# Substitutions in a minibinder against a RimP domain protein

The target was the bacterial ribosome maturation factor RimP N-terminal domain-containing protein.

Target sequence: MRINFKQKELIDELINTLIKKFPEVEFIDITESPEDSESLWINVTAPNDEDKEIELRAFASDKTTDILTDYGYHILVMPTRMRIPNCLLFGE

Starting binder: NNGKKSAEELSSAEILLLILFVKALARNLREGEIDQKVLDDFAEFAGNLDVGYSEKDIREAFKSPKKGKKVLKDYNRFKVLAGKARQ

The predicted pose of the binder on its target:
Amino acid sequence: MRINFKQKELIDELINTLIKKFPEVEFIDITESPEDSESLWINVTAPNDEDKEIELRAFASDKTTDILTDYGYHILVMPTRMRIPNCLLFGE
Amino acid sequence: NNGKKSAEELSSAEILLLILFVKALARNLREGEIDQKVLDDFAEFAGNLDVGYSEKDIREAFKSPKKGKKVLKDYNRFKVLAGKARQ
């Protein structure tokens, strides 16, 4: 995966802005879309509240759409729920 | 269901086509160039997704920068839902 300086700057600004608006959210990593290696996923923890997750997706979509139209960089913010699977809690 | 595909129903090939549609619409907002045959295929495909836009709305999105940007934002959100469903 290659990220140029401008992409990194835009991604860093996006992550900082996102966490300011949704302080419960944590950055996880950056991955490539399975279907298109030029499309980047910014993986973050999802808010516990489903209404807050809906707000997050809308806010992030506004920001990533601007990046796409202004610079041509295809970036998505991907909220992920972090849970311990029940089988790990109970063993076998 | 309204006879349209939800985000959870998309195959990998359809997700790629959705990515290409979003890129094409975004590029059109800047440059205003699209092959009519390509537009016809995108309008049919995107109009059959459960986002809230008809084939006619998609064609108008390629002609109107203001409508195009709104449509683009809505399909970008739909794409996130499709990606989540595949995790």
């Amino acid at each position: 995966m290659r990220i140029n300086f401008k992409q990194k700057e835009l991604i860093d600004e996006l992550i900082n802005t996102l966490i300011k608006k949704f302080p419960e959210v944590e950055f996880i990593d950056i991955t490539e879309s399975p279907e298109d290696s030029e499309s980047l996923w910014i993986n973050v923890t999802a808010p516990n509240d489903e209404d807050k997750e809906i707000e997050l997706r809308a806010f992030a979509s506004d920001k990533t759409t601007d990046i796409l139209t202004d610079y041509g960089y295809h970036i998505l913010v991907m909220p992920t729920r972090m849970r311990i699977p029940n089988c790990l809690l109970f063993g076998e | 269901n309204n006879g349209k595909k939800s985000a959870e129903e998309l195959s990998s090939a359809e997700i790629l086509l959705l990515i290409l549609f979003v890129k094409a619409l975004a590029r059109n907002l800047r440059e205003g160039e699209i092959d009519q045959k390509v537009l016809d295929d995108f309008a049919e495909f995107a109009g059959n997704l459960d986002v809230g836009y008809s084939e006619k709305d998609i064609r108008e999105a390629f002609k109107s920068p203001k409508k195009g940007k709104k449509v683009l934002k809505d399909y970008n959100r739909f794409k996130v839902l499709a990606g989540k469903a595949r995790q």

All the structures and binding effects described here were computed, and none was measured.

## I19M

We begin in the binder's first helix, where Ile19 rested against the target's Asp36 and His74. With methionine there, predicted affinity fell, and the starting design remained the parent. Met19 kept Asp36 but lost His74, suggesting that a branched side chain fitted better than a flexible one.

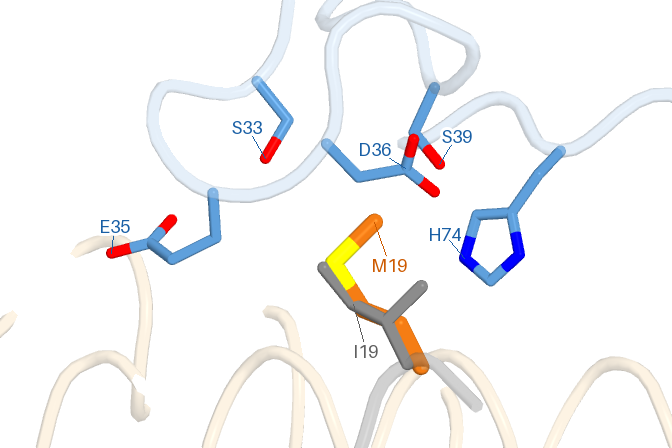
I19M near target Glu35, Asp36 and His74, with the old side chain gray, the new one orange and target residues blue. Only one of the repeated predictions is pictured each time, with dashes for its possible hydrogen bonds; the description keeps to bonds found in a majority of the models.

## I19R and K73R

This variant replaced the same isoleucine along with Lys73 in helix 4, which touched the target's Ser61 and Thr65 and formed a salt bridge with its Asp62. The pair was far less likely to bind, by the model, and was dropped. No reliable bound arrangement emerged, so contacts could not explain the loss. Perhaps position 19 could not accommodate a long, charged side chain.

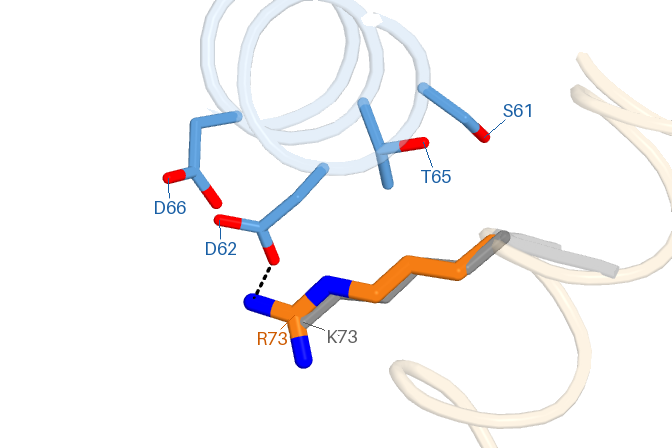
K73R beside target Ser61, Asp62, Thr65 and Asp66.

## K84Q

Near the end of helix 4, binder Lys84 formed a salt bridge with the target's Glu53 and a hydrogen bond to its Pro79 backbone. Glutamine brought a large predicted gain, and this variant became the parent. Gln84 kept the backbone bond, packed against that proline and hydrogen-bonded to both target Glu53 and Arg57. A neutral amide can donate and accept hydrogen bonds, which probably suited these oppositely charged neighbors.

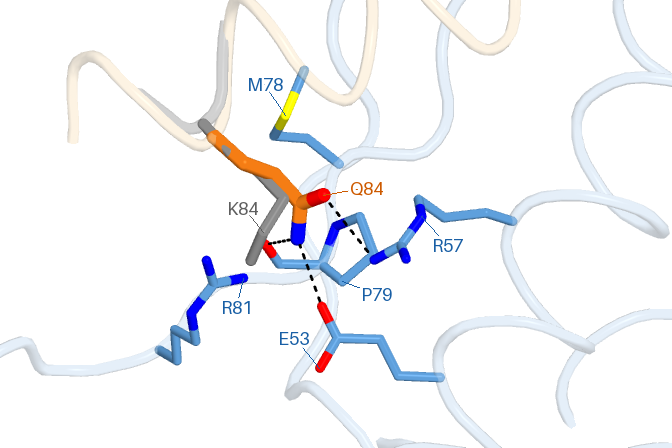
K84Q among target Glu53, Arg57 and Pro79.

## K73R and R77I

In the new parent's helix 4, Lys73 lay against target Ser61, Asp62 and Thr65, while Arg77 leaned on target Arg57. The double variant was expected to be a stronger binder, and both substitutions were carried forward. Arg73 added a salt bridge to target Asp62, and Ile77 settled on target Ala58 and Ser61. Better charge pairing or relief of repulsion between arginines may have helped, but neither substitution was tested alone.

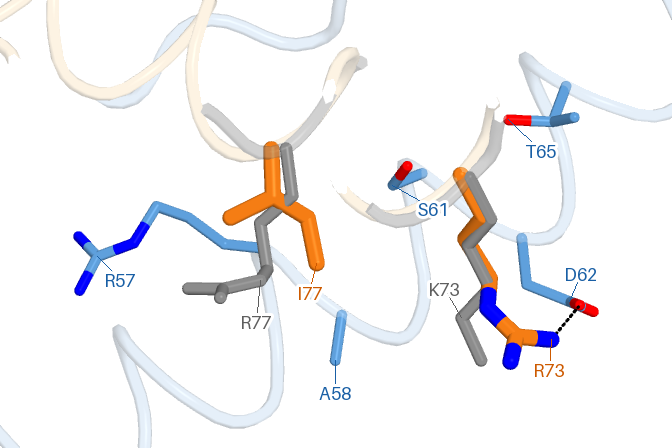
K73R and R77I facing target Arg57, Ala58, Ser61, Asp62 and Thr65.

## R86P

Binder Arg86, at the tip of helix 4, paired with Glu35 in a target loop. Proline was predicted to be harmless, though no improvement, so the parent stayed. Pro86 made no lasting target contact. The salt bridge was probably dispensable, and proline had little helix left to disrupt.

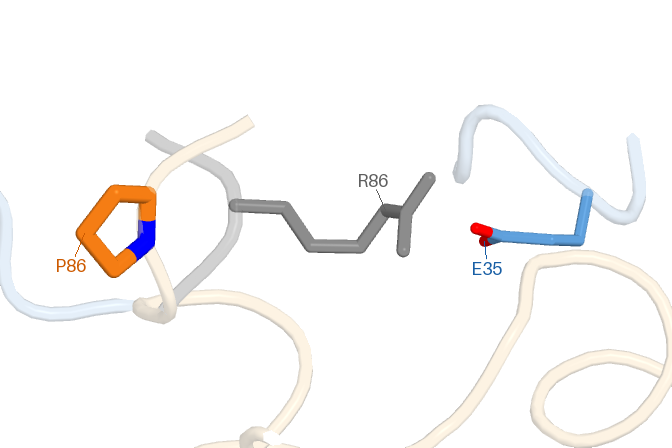
R86P with target Glu35.

## L29K and L72Q

Binder Leu29 in helix 1 only grazed target Thr69, whereas Leu72 in helix 4 packed against target Thr65 and Leu68. Predicted affinity fell sharply when both were replaced, and the parent was kept. Lys29 found no steady partner, and Gln72 lost target Leu68. Elsewhere, binder Lys23 lost its salt bridge to target Glu38. Giving up hydrophobic packing was a plausible cause, although the two effects were not separated.

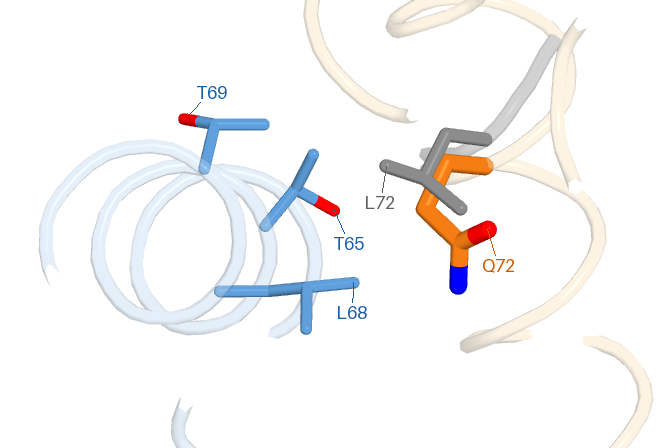
L72Q beside target Thr65, Leu68 and Thr69.

## L29S

Now consider binder Leu29 alone, with its faint touch on target Thr69. Serine left predicted affinity about the same and was not adopted. Ser29 had no steady target contact, so the leucine seemed unnecessary for the interface. That cast suspicion on L72Q in the previous pair, though lysine at 29 could have done harm that serine did not.

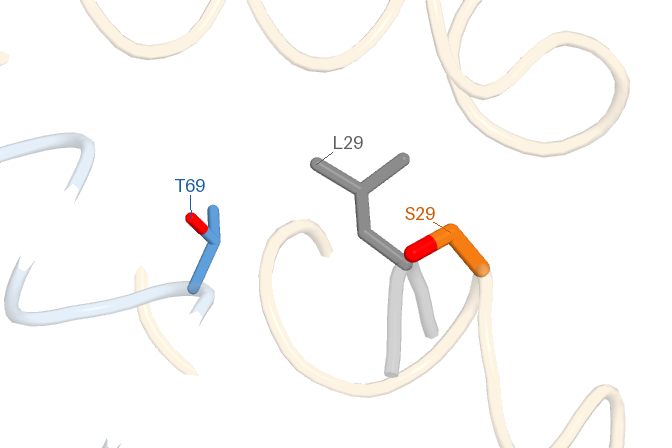
L29S near target Thr69.

## K69H

On helix 4, binder Lys69 made a salt bridge with target Asp66. The histidine variant was about as likely to bind, by the model, and the parent stood. His69 hydrogen-bonded to that aspartate and touched target Thr65, which may have compensated for the lost charge pair.

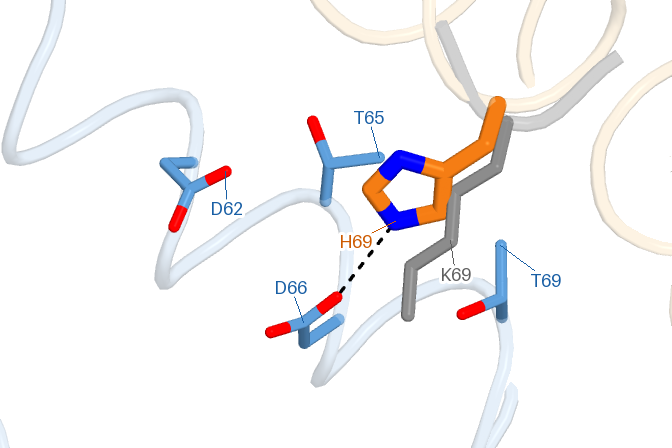
K69H with target Asp62, Thr65, Asp66 and Thr69.

## R73N and V80F

Along the same binder helix, Arg73 held its salt bridge to target Asp62, and Val80 nestled among target Arg57, Leu76 and Met78. Replacing both produced a large predicted loss, so neither substitution was kept. Asn73 hydrogen-bonded to target Ser61 and Thr65 but gave up the bridge. Phe80 traded target Met78 for Val77 and Pro79, while binder Asn76 and Lys79 lost their packing on target Leu76. The missing charge, crowding by the ring, or both could have been responsible.

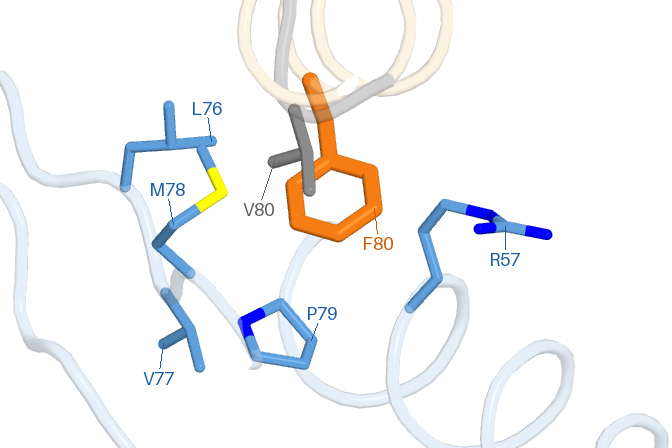
V80F among target Arg57, Leu76, Val77, Met78 and Pro79.

## K69R and Q87M

Here the binder's Lys69, paired with target Asp66, changed together with its terminal Gln87, which hydrogen-bonded to target Thr80. There was no clear predicted gain or loss, and the parent was retained. Arg69 bridged to target Asp62 and Asp66, and Met87 lay on target Trp41, Met78 and Thr80. The cost of ordering flexible side chains may have offset the added contacts.

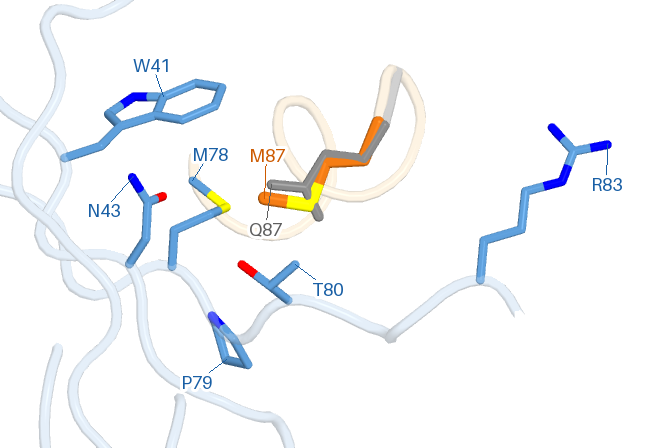
Q87M near target Trp41, Met78 and Thr80.

## Q87M

This variant changed only binder Gln87, the partner of target Thr80. Predicted affinity held steady, and glutamine stayed. Met87 reached the same three target strand residues, suggesting that packing from the chain's end was worth no more than the hydrogen bond it replaced.

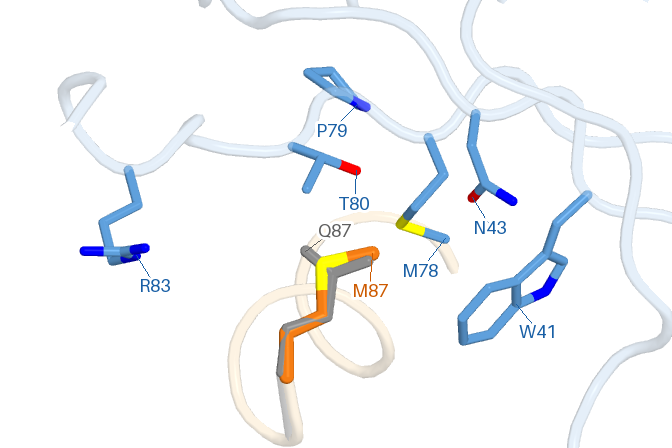
Q87M with target Trp41, Met78, Pro79 and Thr80.

## K79L

Binder Lys79 in helix 4 rested on Leu76 in a target strand. Leucine was predicted to be helpful and joined the parent. Leu79 only brushed target His74, Leu76 and Met78, so its own contacts hardly explained the gain. Removing a charge beside this largely nonpolar patch may have helped, as may new contacts from binder Ser12 to target Glu35 and from binder Ile19 to target His74.

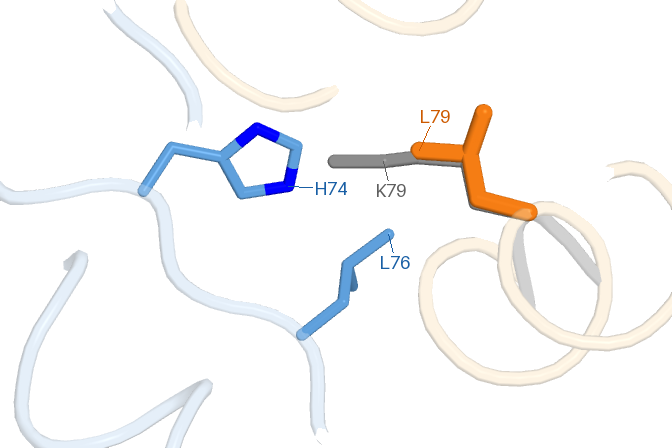
K79L beside target His74 and Leu76.

## R30E and L72Y

In helix 1, binder Arg30 hydrogen-bonded to the target's Leu68 backbone and touched its Thr69. Binder Leu72 covered target Thr65 and Leu68. This variant was expected to be a weaker binder and was set aside. Glu30 scarcely reached the target, and Tyr72 exchanged packing on target Leu68 for a hydrogen bond to Thr69. Both positions thus let go of that leucine, a possible cause, and an added negative charge may have suited this acidic target helix poorly.

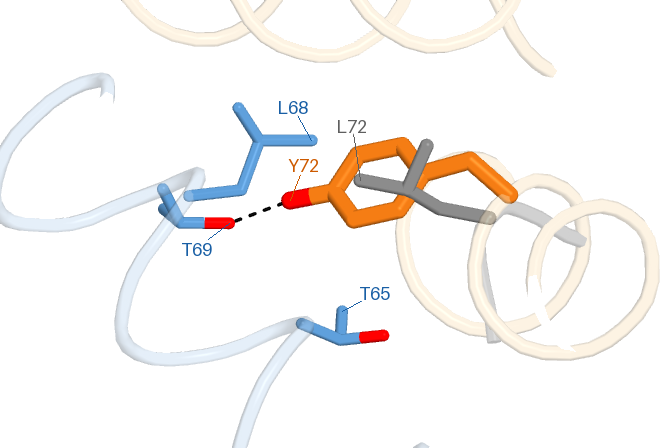
L72Y facing target Thr65, Leu68 and Thr69.

## R86P in the Leu79 parent

Binder Arg86 still formed its salt bridge with target Glu35. In this parent too, proline was predicted to be neutral and was not kept. The bridge vanished, as did a bond from binder Gln87 to the target's Pro79 backbone, again suggesting that the tail contributed little.

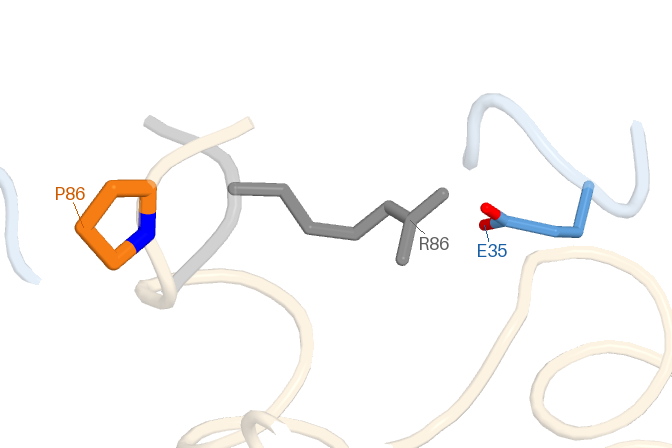
R86P near target Glu35.

## D57E

Binder Asp57 sat in helix 3 without a lasting target contact. Lengthening it to glutamate made no real difference to predicted affinity, and the parent stayed. Glu57 also lay away from the target and kept the same charge, which probably explained the result.

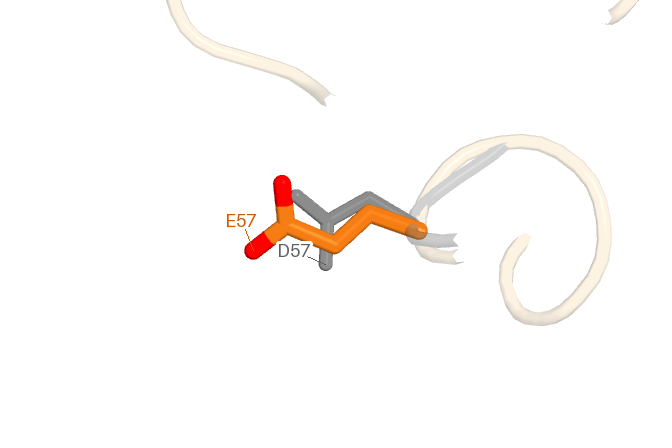
D57E, with no target residue close enough to draw.

## K69N

In this parent, binder Lys69 touched target Thr65 and Thr69 as well as bridging to Asp66. Asparagine was predicted to be harmless but was not carried forward. Asn69 merely skimmed the two threonines, so this salt bridge also appeared optional.

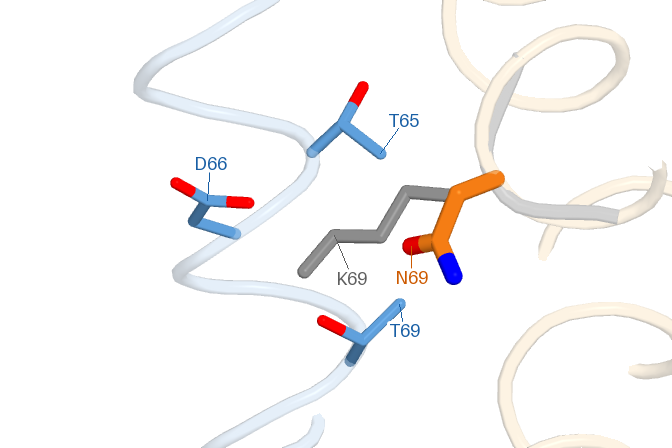
K69N beside target Thr65, Asp66 and Thr69.

## K73R, R77I, K79L and K84Q together

The best design carried these four substitutions and was far more likely to bind than the start, by the model.

Final binder: NNGKKSAEELSSAEILLLILFVKALARNLREGEIDQKVLDDFAEFAGNLDVGYSEKDIREAFKSPKKGKKVLRDYNIFLVLAGQARQ

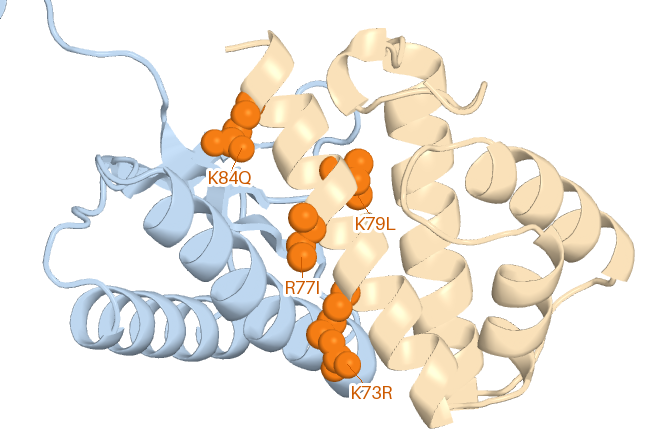
The final complex, with the target pale blue, the binder pale orange and side chains that differ from the start as orange spheres.

So what did this target want? The predictions favored a binder whose helix 4 lay across the target's helix and strands. The clearest preference was for a neutral amide at binder position 84, between target Glu53 and Arg57. Leucine at 79 was also favored, as was the combination of arginine at 73, facing target Asp62, with isoleucine at 77. Binder Leu72 and Val80 supplied aliphatic packing, while helix 1 offered the branched Ile19 to target His74 and Arg30 to the target's Leu68 backbone.

The predictions argued against methionine at binder position 19 and, as pairs, against I19R with K73R, L29K with L72Q, R73N with V80F, and R30E with L72Y. Binder positions 57, 69, 86 and 87 tolerated the substitutions tried, but extra contacts at 69 and 87 brought no predicted gain.